Mutating a minibinder against a core-binding domain protein

The target is a core-binding (CB) domain-containing protein from a Chloroflexota bacterium.

Target sequence: MRGEAISSIRDSATVQAWVSGLREQWGEEPADMRARIAILQRFCAFVEREPDAIIEECSRDVDGGKRIRIKKRRFYSEKIDEFQASVEGDARAQARTGNIVRSFLIHNGIFMQGGVGGQ

Starting binder sequence: QRRRRSAFGDDDDDDDEENDLLLIAMKAFREIMRSIRLKNGKPVYVSMDEFQTFYNSINISDPKKKRKIMSILEKIYVVLYFAQ

Computed backbone of the complex, before any changes:
């Protein structure tokens, strides 16, 4: 297969880690995985970064462990907020869109705080 | 230009306490998910109560630190299970 656009994002190591994490989380690959990947693709276009680059920017390997680059994590957290606010739909649909992108980062070891919080 | 500490300038914005709490929470989350897999064969759904039961069995001596880690874990749970 020579189709770069057909397989390029799903072949990324970080997207594969995300799909694997969702499979472990739910016991199976989500039925809407194609829609979730499309949302990630739109976010990647929004920030002008490929998925592996996003994760690489947020982390650093130190002495056999991973450290989170807190300023980069904060930058992407803010970009996710901007991205979800730009999506059509009600607040619930916007929050879902943002949490799909957050789940990509979480399953790659970059813990994100979601938008829904109780007082 | 006496600040030729590229590693410091690029990386020194890390809050050591926040970084440590996030990494401990990541390890705890993975341990919780592993324990649920061992109990159930594979996770299909994890309630907040079940999640907290596994976490509350983890022995962290500093109650302030434990409370902060629990708050992080609950926020991760919300993202992962209320995104659907």
């Amino acid at each position: 297969m020579r189709g770069e656009a057909i397989s390029s994002i799903r072949d990324s190591a970080t997207v594969q880690a995300w799909v694997s994490g969702l499979r472990e989380q739910w016991g199976e690959e989500p039925a809407d995985m194609r829609a979730r990947i499309a949302i990630l693709q739109r976010f990647c276009a929004f920030v002008e970064r490929e998925p592996d680059a996003i994760i690489e920017e947020c982390s650093r390997d130190v002495d056999g462990g991973k450290r989170i680059r807190i300023k980069k994590r904060r930058f992407y957290s803010e970009k996710i907020d901007e991205f979800q606010a730009s999506v059509e739909g009600d607040a619930r649909a916007q929050a879902r869109t943002g949490n799909i992108v957050r789940s990509f980062l979480i399953h790659n070891g970059i813990f994100m705080q979601g938008g829904v919080g109780g007082q | 230009q006496r600040r030729r500490r590229s590693a410091f300038g690029d990386d020194d914005d890390d809050d050591d306490e926040e970084n440590d709490l996030l990494l401990i929470a990541m390890k705890a989350f993975r341990e919780i998910m592993r324990s649920i897999r061992l109990k159930n064969g594979k996770p299909v759904y994890v309630s907040m109560d079940e999640f907290q039961t596994f976490y509350n069995s983890i022995n962290i001596s500093d109650p302030k630190k434990k409370r902060k880690i629990m708050s992080i874990l609950e926020k991760i749970y919300v993202v992962l299970y209320f995104a659907q």

Nothing here was measured in a lab: every structure and every outcome is a computed prediction.

The first variant puts glycine in place of Val44, a binder loop residue that grazes the target's Trp26. Would the complex be more or less stable?

Result: More stable, in the prediction, and this becomes the working design. Gly44 lies lightly against the target's Gln25 and Trp26. The binder's Pro43 now meets target Gly27, while its Lys42 loses a backbone hydrogen bond there. Small, flexible glycine may let the loop settle more comfortably.

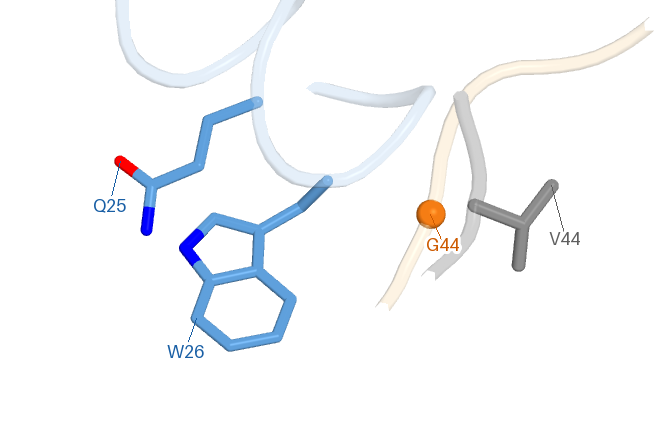
Glycine in place of Val44 near target Gln25 and Trp26, with the old side chain gray, the new residue orange and the target's residues blue. Only one of the repeated predictions is pictured each time, with dashes for its possible hydrogen bonds; the text goes by what most predictions agree on, which may be fewer bonds.

Now try arginine in place of Leu80 and isoleucine in place of Tyr81, in the binder's third helix. Leu80 rests on the target's Gln25, Ser103 and Ile106, and its backbone hydrogen-bonds to Gln25. Tyr81 lies against Gln25 and Trp26. Where does this variant stand relative to the working design?

Result: Far behind in predicted binding, with no reliable placement on the target. Forcing a charge into a snug site or losing an aromatic ring could each be responsible.

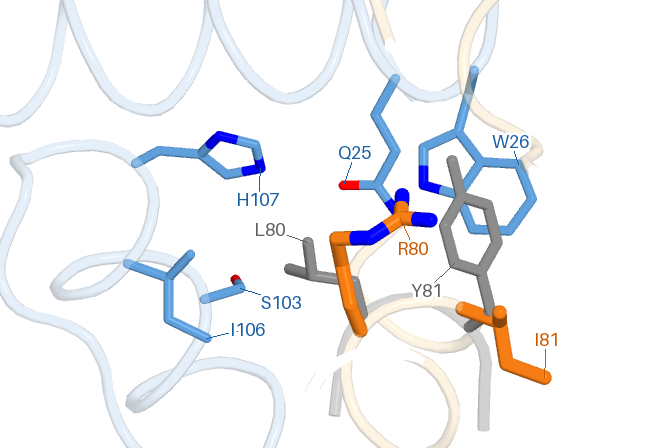
Arginine at 80 and isoleucine at 81, laid onto the earlier pose beside target Gln25, Trp26, Ser103, Ile106 and His107.

Ile36, in the binder's first helix, has no lasting contact with the target. Would a variant with arginine there outcompete the working design?

Result: No, it is predicted to lose. Arg36 makes no lasting contact either, although the binder's Met33 gains one with target Glu24. The contacts do not explain the loss.

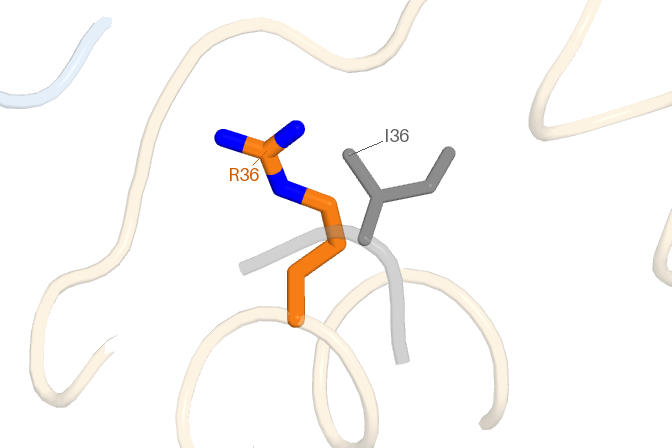
Arginine in place of Ile36, with no target residue close enough to draw.

The binder's Met33, on the same helix, also lacks a steady partner on the target. What verdict would you give leucine in its place?

Result: Favourable; predicted binding goes up, and the working design takes the mutation. Leu33 packs against the target's Gln25. A shorter, less flexible side chain may fit this spot more easily than methionine.

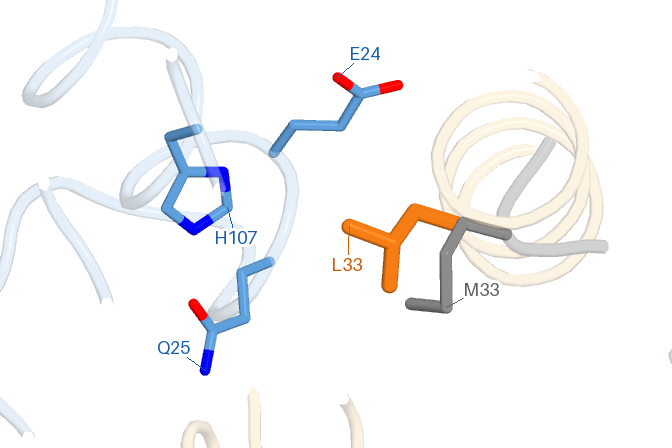
Leucine in place of Met33, beside target Glu24, Gln25 and His107.

The binder's Leu22 leans on target Phe111, and its Ala83, in the tail, just reaches target Arg96 and Asn99. What happens to binding with aspartate in place of both?

Result: It is predicted to improve, and both mutations are kept. Asp22 stays against Phe111 and forms a salt bridge, a pairing of opposite charges, with target Arg73. Asp83 packs against target Arg92 and forms another. Acids plausibly suit these arginine-bearing patches, though this variant cannot apportion the gain.

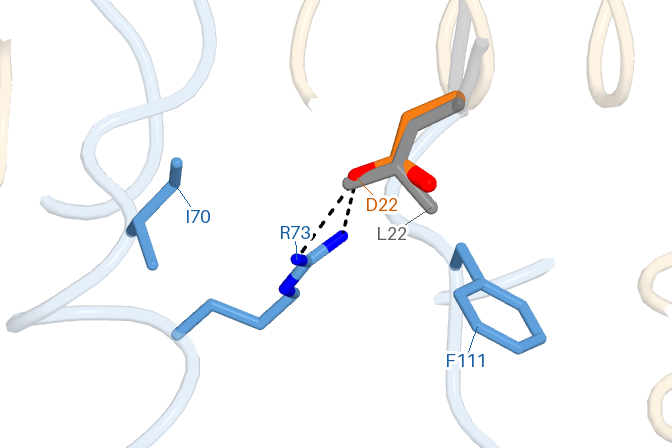
Aspartate in place of Leu22, beside target Ile70, Arg73 and Phe111.

Consider valine in place of Asn19 with glutamine in place of Tyr81. The binder's Asn19 sits against Arg67 and Ile68 on a target strand and hydrogen-bonds to the Ile68 backbone. Tyr81 covers target Gln25 and Trp26 and bonds to the Gln25 backbone. What is the impact on binding strength?

Result: Predicted strength falls steeply, and the binder finds no convincing pose. Valine cannot make asparagine's side-chain hydrogen bond, and glutamine lacks tyrosine's broad ring. Both collapses so far involve Tyr81, which casts suspicion on its loss without isolating it.

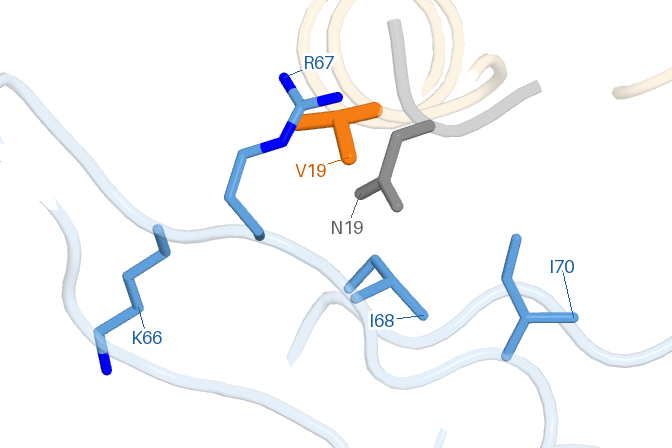
Valine in place of Asn19, laid onto the earlier pose beside target Lys66, Arg67, Ile68 and Ile70.

Asp10, in an acidic binder loop, brushes the target's Lys71. With threonine in its place, would the complex be more or less stable?

Result: About equally stable, by prediction, so Asp10 stays. Thr10 holds no steady contact, and so faint an interaction was probably worth little.

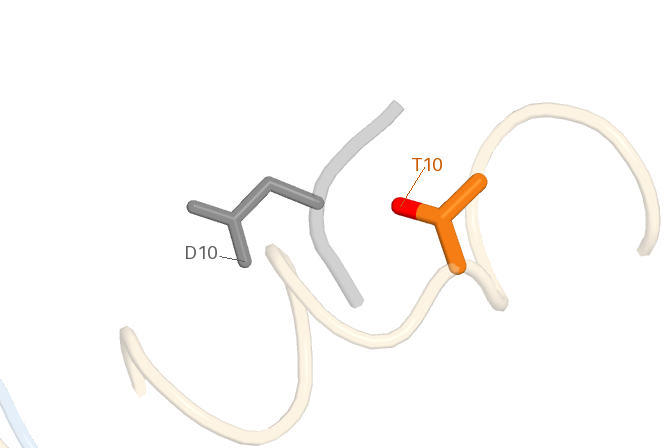
Threonine in place of Asp10, with the old binder laid onto the new pose and no target residue close enough to draw.

The binder's Asp83 both packs and pairs its charge with target Arg92. Where does methionine in its place stand relative to the working design?

Result: Behind it in predicted binding. Met83 still lies against Arg92, but the salt bridge is gone, and the binder's Arg37 loses touch with target Gly27. This suggests that the negative charge matters beyond simple packing.

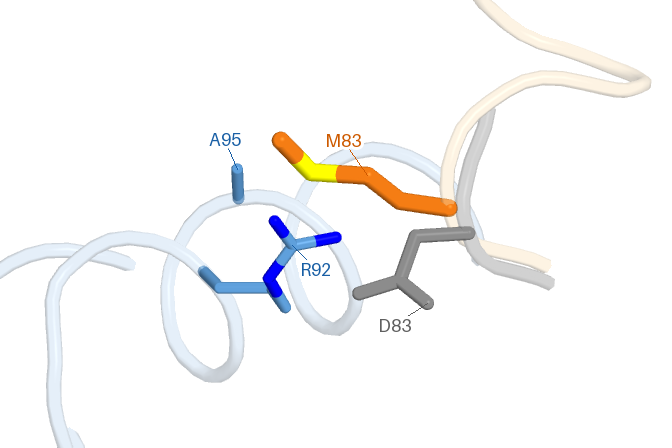
Methionine in place of Asp83, beside target Arg92 and Ala95.

Take three binder mutations together: valine in place of Met26, lysine in place of Ile72 and glutamate in place of Val78. Met26 spreads over the target's Ile106, Gly109, Ile110 and Phe111, Ile72 meets Phe111, and Val78 has no steady contact. Would this variant outcompete the working design?

Result: Yes, it is predicted to, and all three carry forward. Val26 keeps Gly109 and Phe111, Lys72 still rests on Phe111, and Glu78 skims target Asn99. Elsewhere, the binder's Arg34 forms a salt bridge with target Glu24, its Arg37 meets Trp26, and its Phe82 meets Asn99. Meanwhile binder Glu18 lets go of Ile70 and Arg73, and binder Phe29 leaves His107. The binder may be seating itself differently, but no single mutation can be credited.

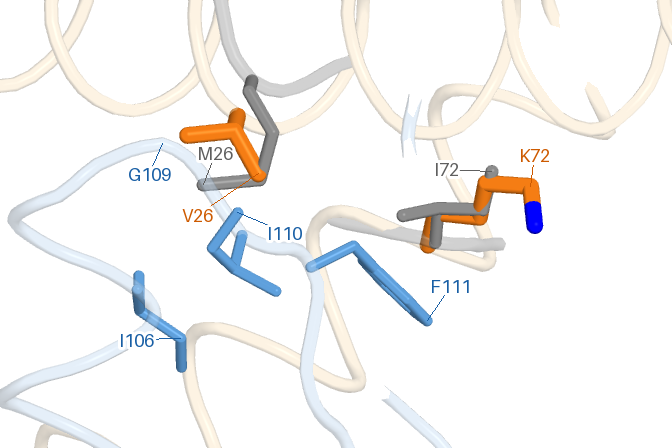
Valine in place of Met26 and lysine in place of Ile72, beside target Ile106, Gly109, Ile110 and Phe111.

Return to the binder's Asn19, packed on target Arg67 and Ile68 and bonded to the latter's backbone. What verdict would you give alanine in its place?

Result: Neutral; predicted binding is flat, and Asn19 remains. Ala19 gives up those contacts and touches target Ile70 instead. The hydrogen bond seems dispensable, which points further toward Tyr81 in the earlier paired mutation, although valine might fit worse than alanine.

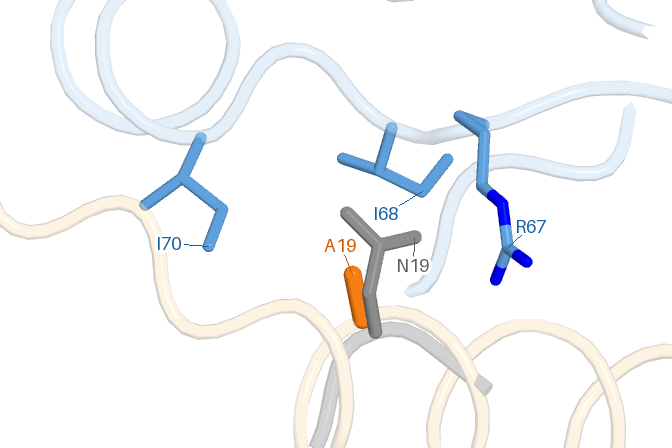
Alanine in place of Asn19, beside target Arg67, Ile68 and Ile70.

The binder's Ile32 makes no steady contact with the target. What happens to binding with phenylalanine in its place?

Result: It is predicted to weaken. Phe32 finds no partner on the target either, so contacts offer no explanation. The larger ring might disturb the binder's own packing.

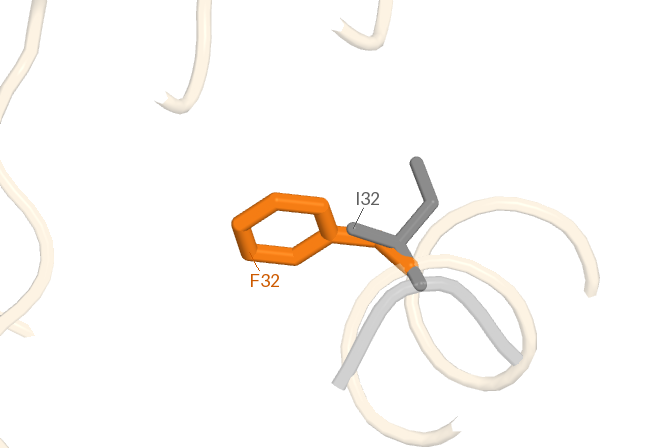
Phenylalanine in place of Ile32, with no target residue close enough to draw.

Ile69, in the binder's third helix, likewise stays clear of the target. What is the impact of valine in its place?

Result: Predicted binding strength is essentially unaffected, and Ile69 stays. Val69 also remains off the interface, where trimming one carbon apparently matters little.

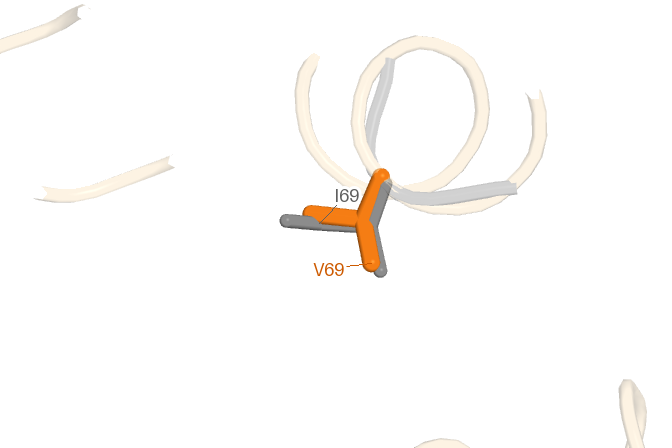
Valine in place of Ile69, with no target residue close enough to draw.

The binder's Leu80 now nestles among target Gln25, Ser103, Ile106 and His107, its backbone bonded to Gln25. With tyrosine in its place, would the complex be more or less stable?

Result: Much less stable, in the prediction. Tyr80 lies against Gln25 and Trp26, away from the other three. The binder's Arg37 and Tyr81 lose their hydrogen bonds to the Gln25 backbone. New contacts, binder Arg30 with target His107 and binder Asp83 with target Arg36, do not compensate. The site probably fits leucine but nothing much larger, consistent with the earlier arginine variant.

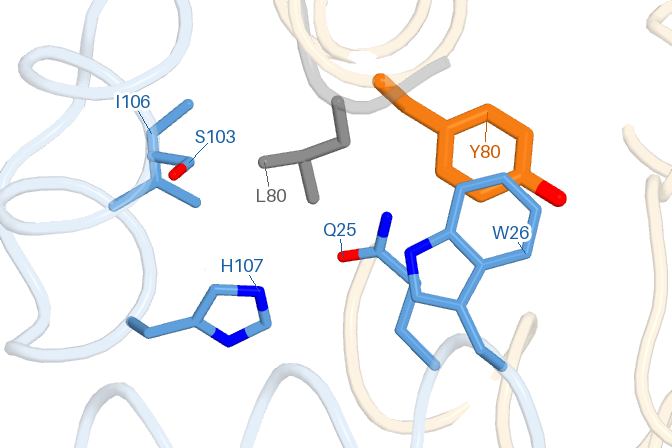
Tyrosine in place of Leu80, beside target Gln25, Trp26, Ser103, Ile106 and His107.

Combine alanine in place of Asn19, tyrosine in place of Phe29 and alanine in place of Ser47. Of these binder residues, only Asn19 holds the target steadily, at Arg67 and Ile68. Where does this variant stand relative to the working design?

Result: Behind it, by prediction. Ala19 again meets target Ile70, Tyr29 grazes Gln25 and His107, and Ala47 has no steady contact. The binder's Arg37 slips off target Trp26 and Gly27, and its Pro43 off Glu28. Since Ala19 alone is neutral, the cost likely comes from the other mutations or the combination.

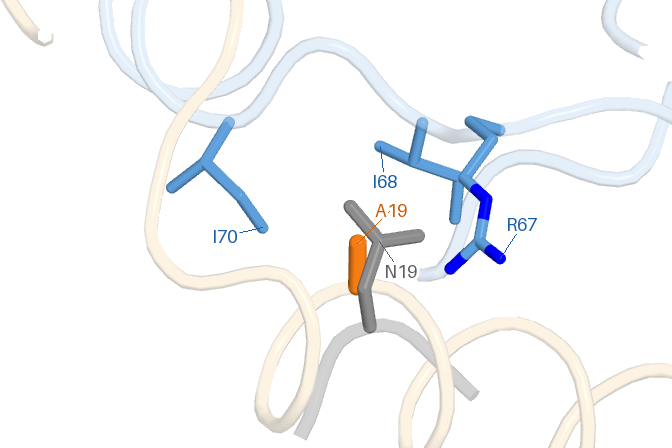
Alanine in place of Asn19 within the triple variant, beside target Arg67, Ile68 and Ile70.

The binder's Asp16 forms a salt bridge with target Arg67, and its Leu33 rests on Gln25. Would glutamate in place of Asp16 with tyrosine in place of Leu33 outcompete the working design?

Result: No, it is expected to lose. Glu16 only skims Arg67. Tyr33 spreads across target Glu24, Gln25 and His107, and binder Arg37 gains a hydrogen bond to the Trp26 backbone. More contact need not mean a better fit: the lost salt bridge or the ring's bulk could be at fault.

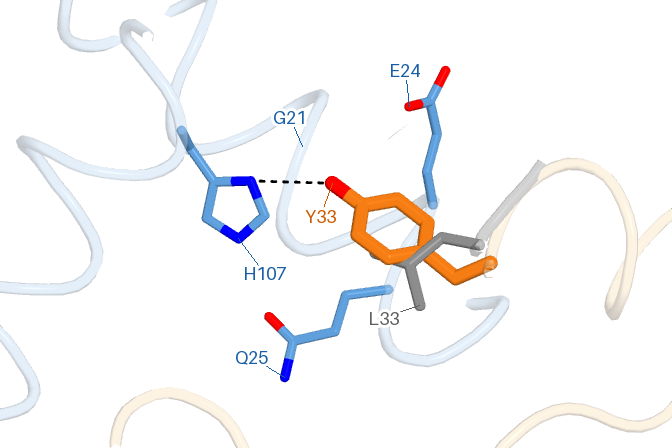
Tyrosine in place of Leu33, beside target Gly21, Glu24, Gln25 and His107.

Phe82, in the binder's tail, lies against target Arg96 and Asn99. What verdict would you give glycine in its place?

Result: Neutral; predicted binding hardly moves, and Phe82 is retained. Gly82 has no steady contact, and binder Leu80 loses target His107. The ring apparently adds little despite touching the target.

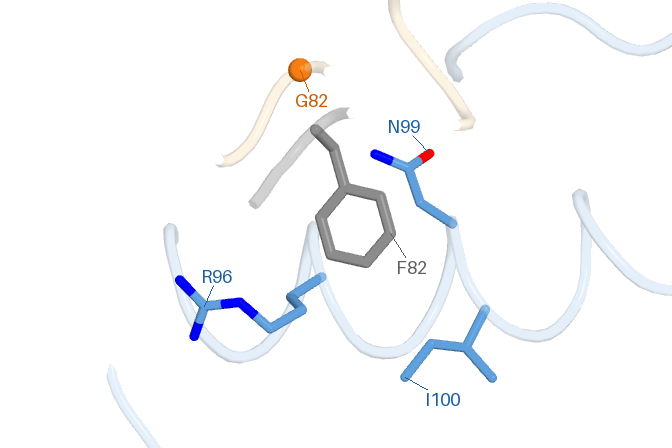
Glycine in place of Phe82, beside target Arg96, Asn99 and Ile100.

What happens to binding with alanine in place of the binder's Leu33, which packs on target Gln25?

Result: It is predicted to be roughly unchanged, so Leu33 stays. Ala33 only brushes target Glu24 and Gln25. The binder's Phe29 moves onto Gln25, while its Arg37 loses a hydrogen bond to the Glu24 backbone. Leucine's earlier gain may therefore owe more to removing methionine than to its own packing.

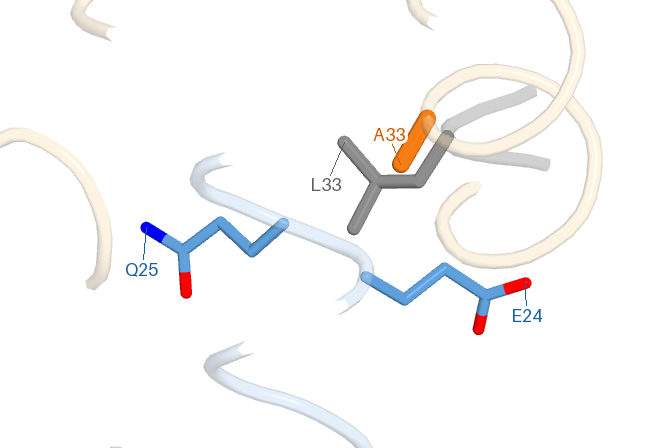
Alanine in place of Leu33, beside target Glu24 and Gln25.

The best design overall is the working design, carrying Asp22, Val26, Leu33, Gly44, Lys72, Glu78 and Asp83. It is predicted to bind far better than the starting binder, with a confidently modelled interface.

Final binder sequence: QRRRRSAFGDDDDDDDEENDLDLIAVKAFREILRSIRLKNGKPGYVSMDEFQTFYNSINISDPKKKRKIMSKLEKIYEVLYFDQ

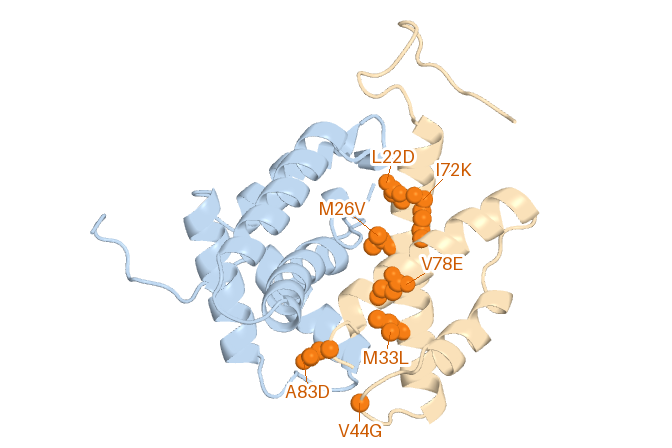
The whole final complex, with the target pale blue, the binder pale orange and side chains that differ from the start as orange spheres.

What does this target want? The predictions favor leucine at binder position 80, fitted among target Gln25, Ser103, Ile106 and His107, and probably tyrosine at 81, against Gln25 and Trp26. In the model, the binder's Val26, Ile76 and Val79 and the carbon chains of Lys72 and Lys75 cover the greasy surface around target Ile106 and Phe111. Glycine at 44 lets the binder's backbone hydrogen-bond with that of target Trp26, and leucine or alanine suits position 33.

Around this center, the predictions favor complementary charges. Binder aspartates at 16, 22 and 83 pair with target Arg67, Arg73 and Arg96 (or Arg92 in earlier models), with the clearest evidence at 83. Binder Arg30 and Arg34 pair with target Glu24, while Arg37 bonds to the backbone of Glu24 and Gln25.

Binder positions 10, 19, 69 and 82 tolerate the smaller residues tried singly. The predictions argue against a bulky residue at 80, giving up the ring at 81 or the charge at 83, and putting phenylalanine at 32 or arginine at 36, even though those two positions make no steady contact with the target.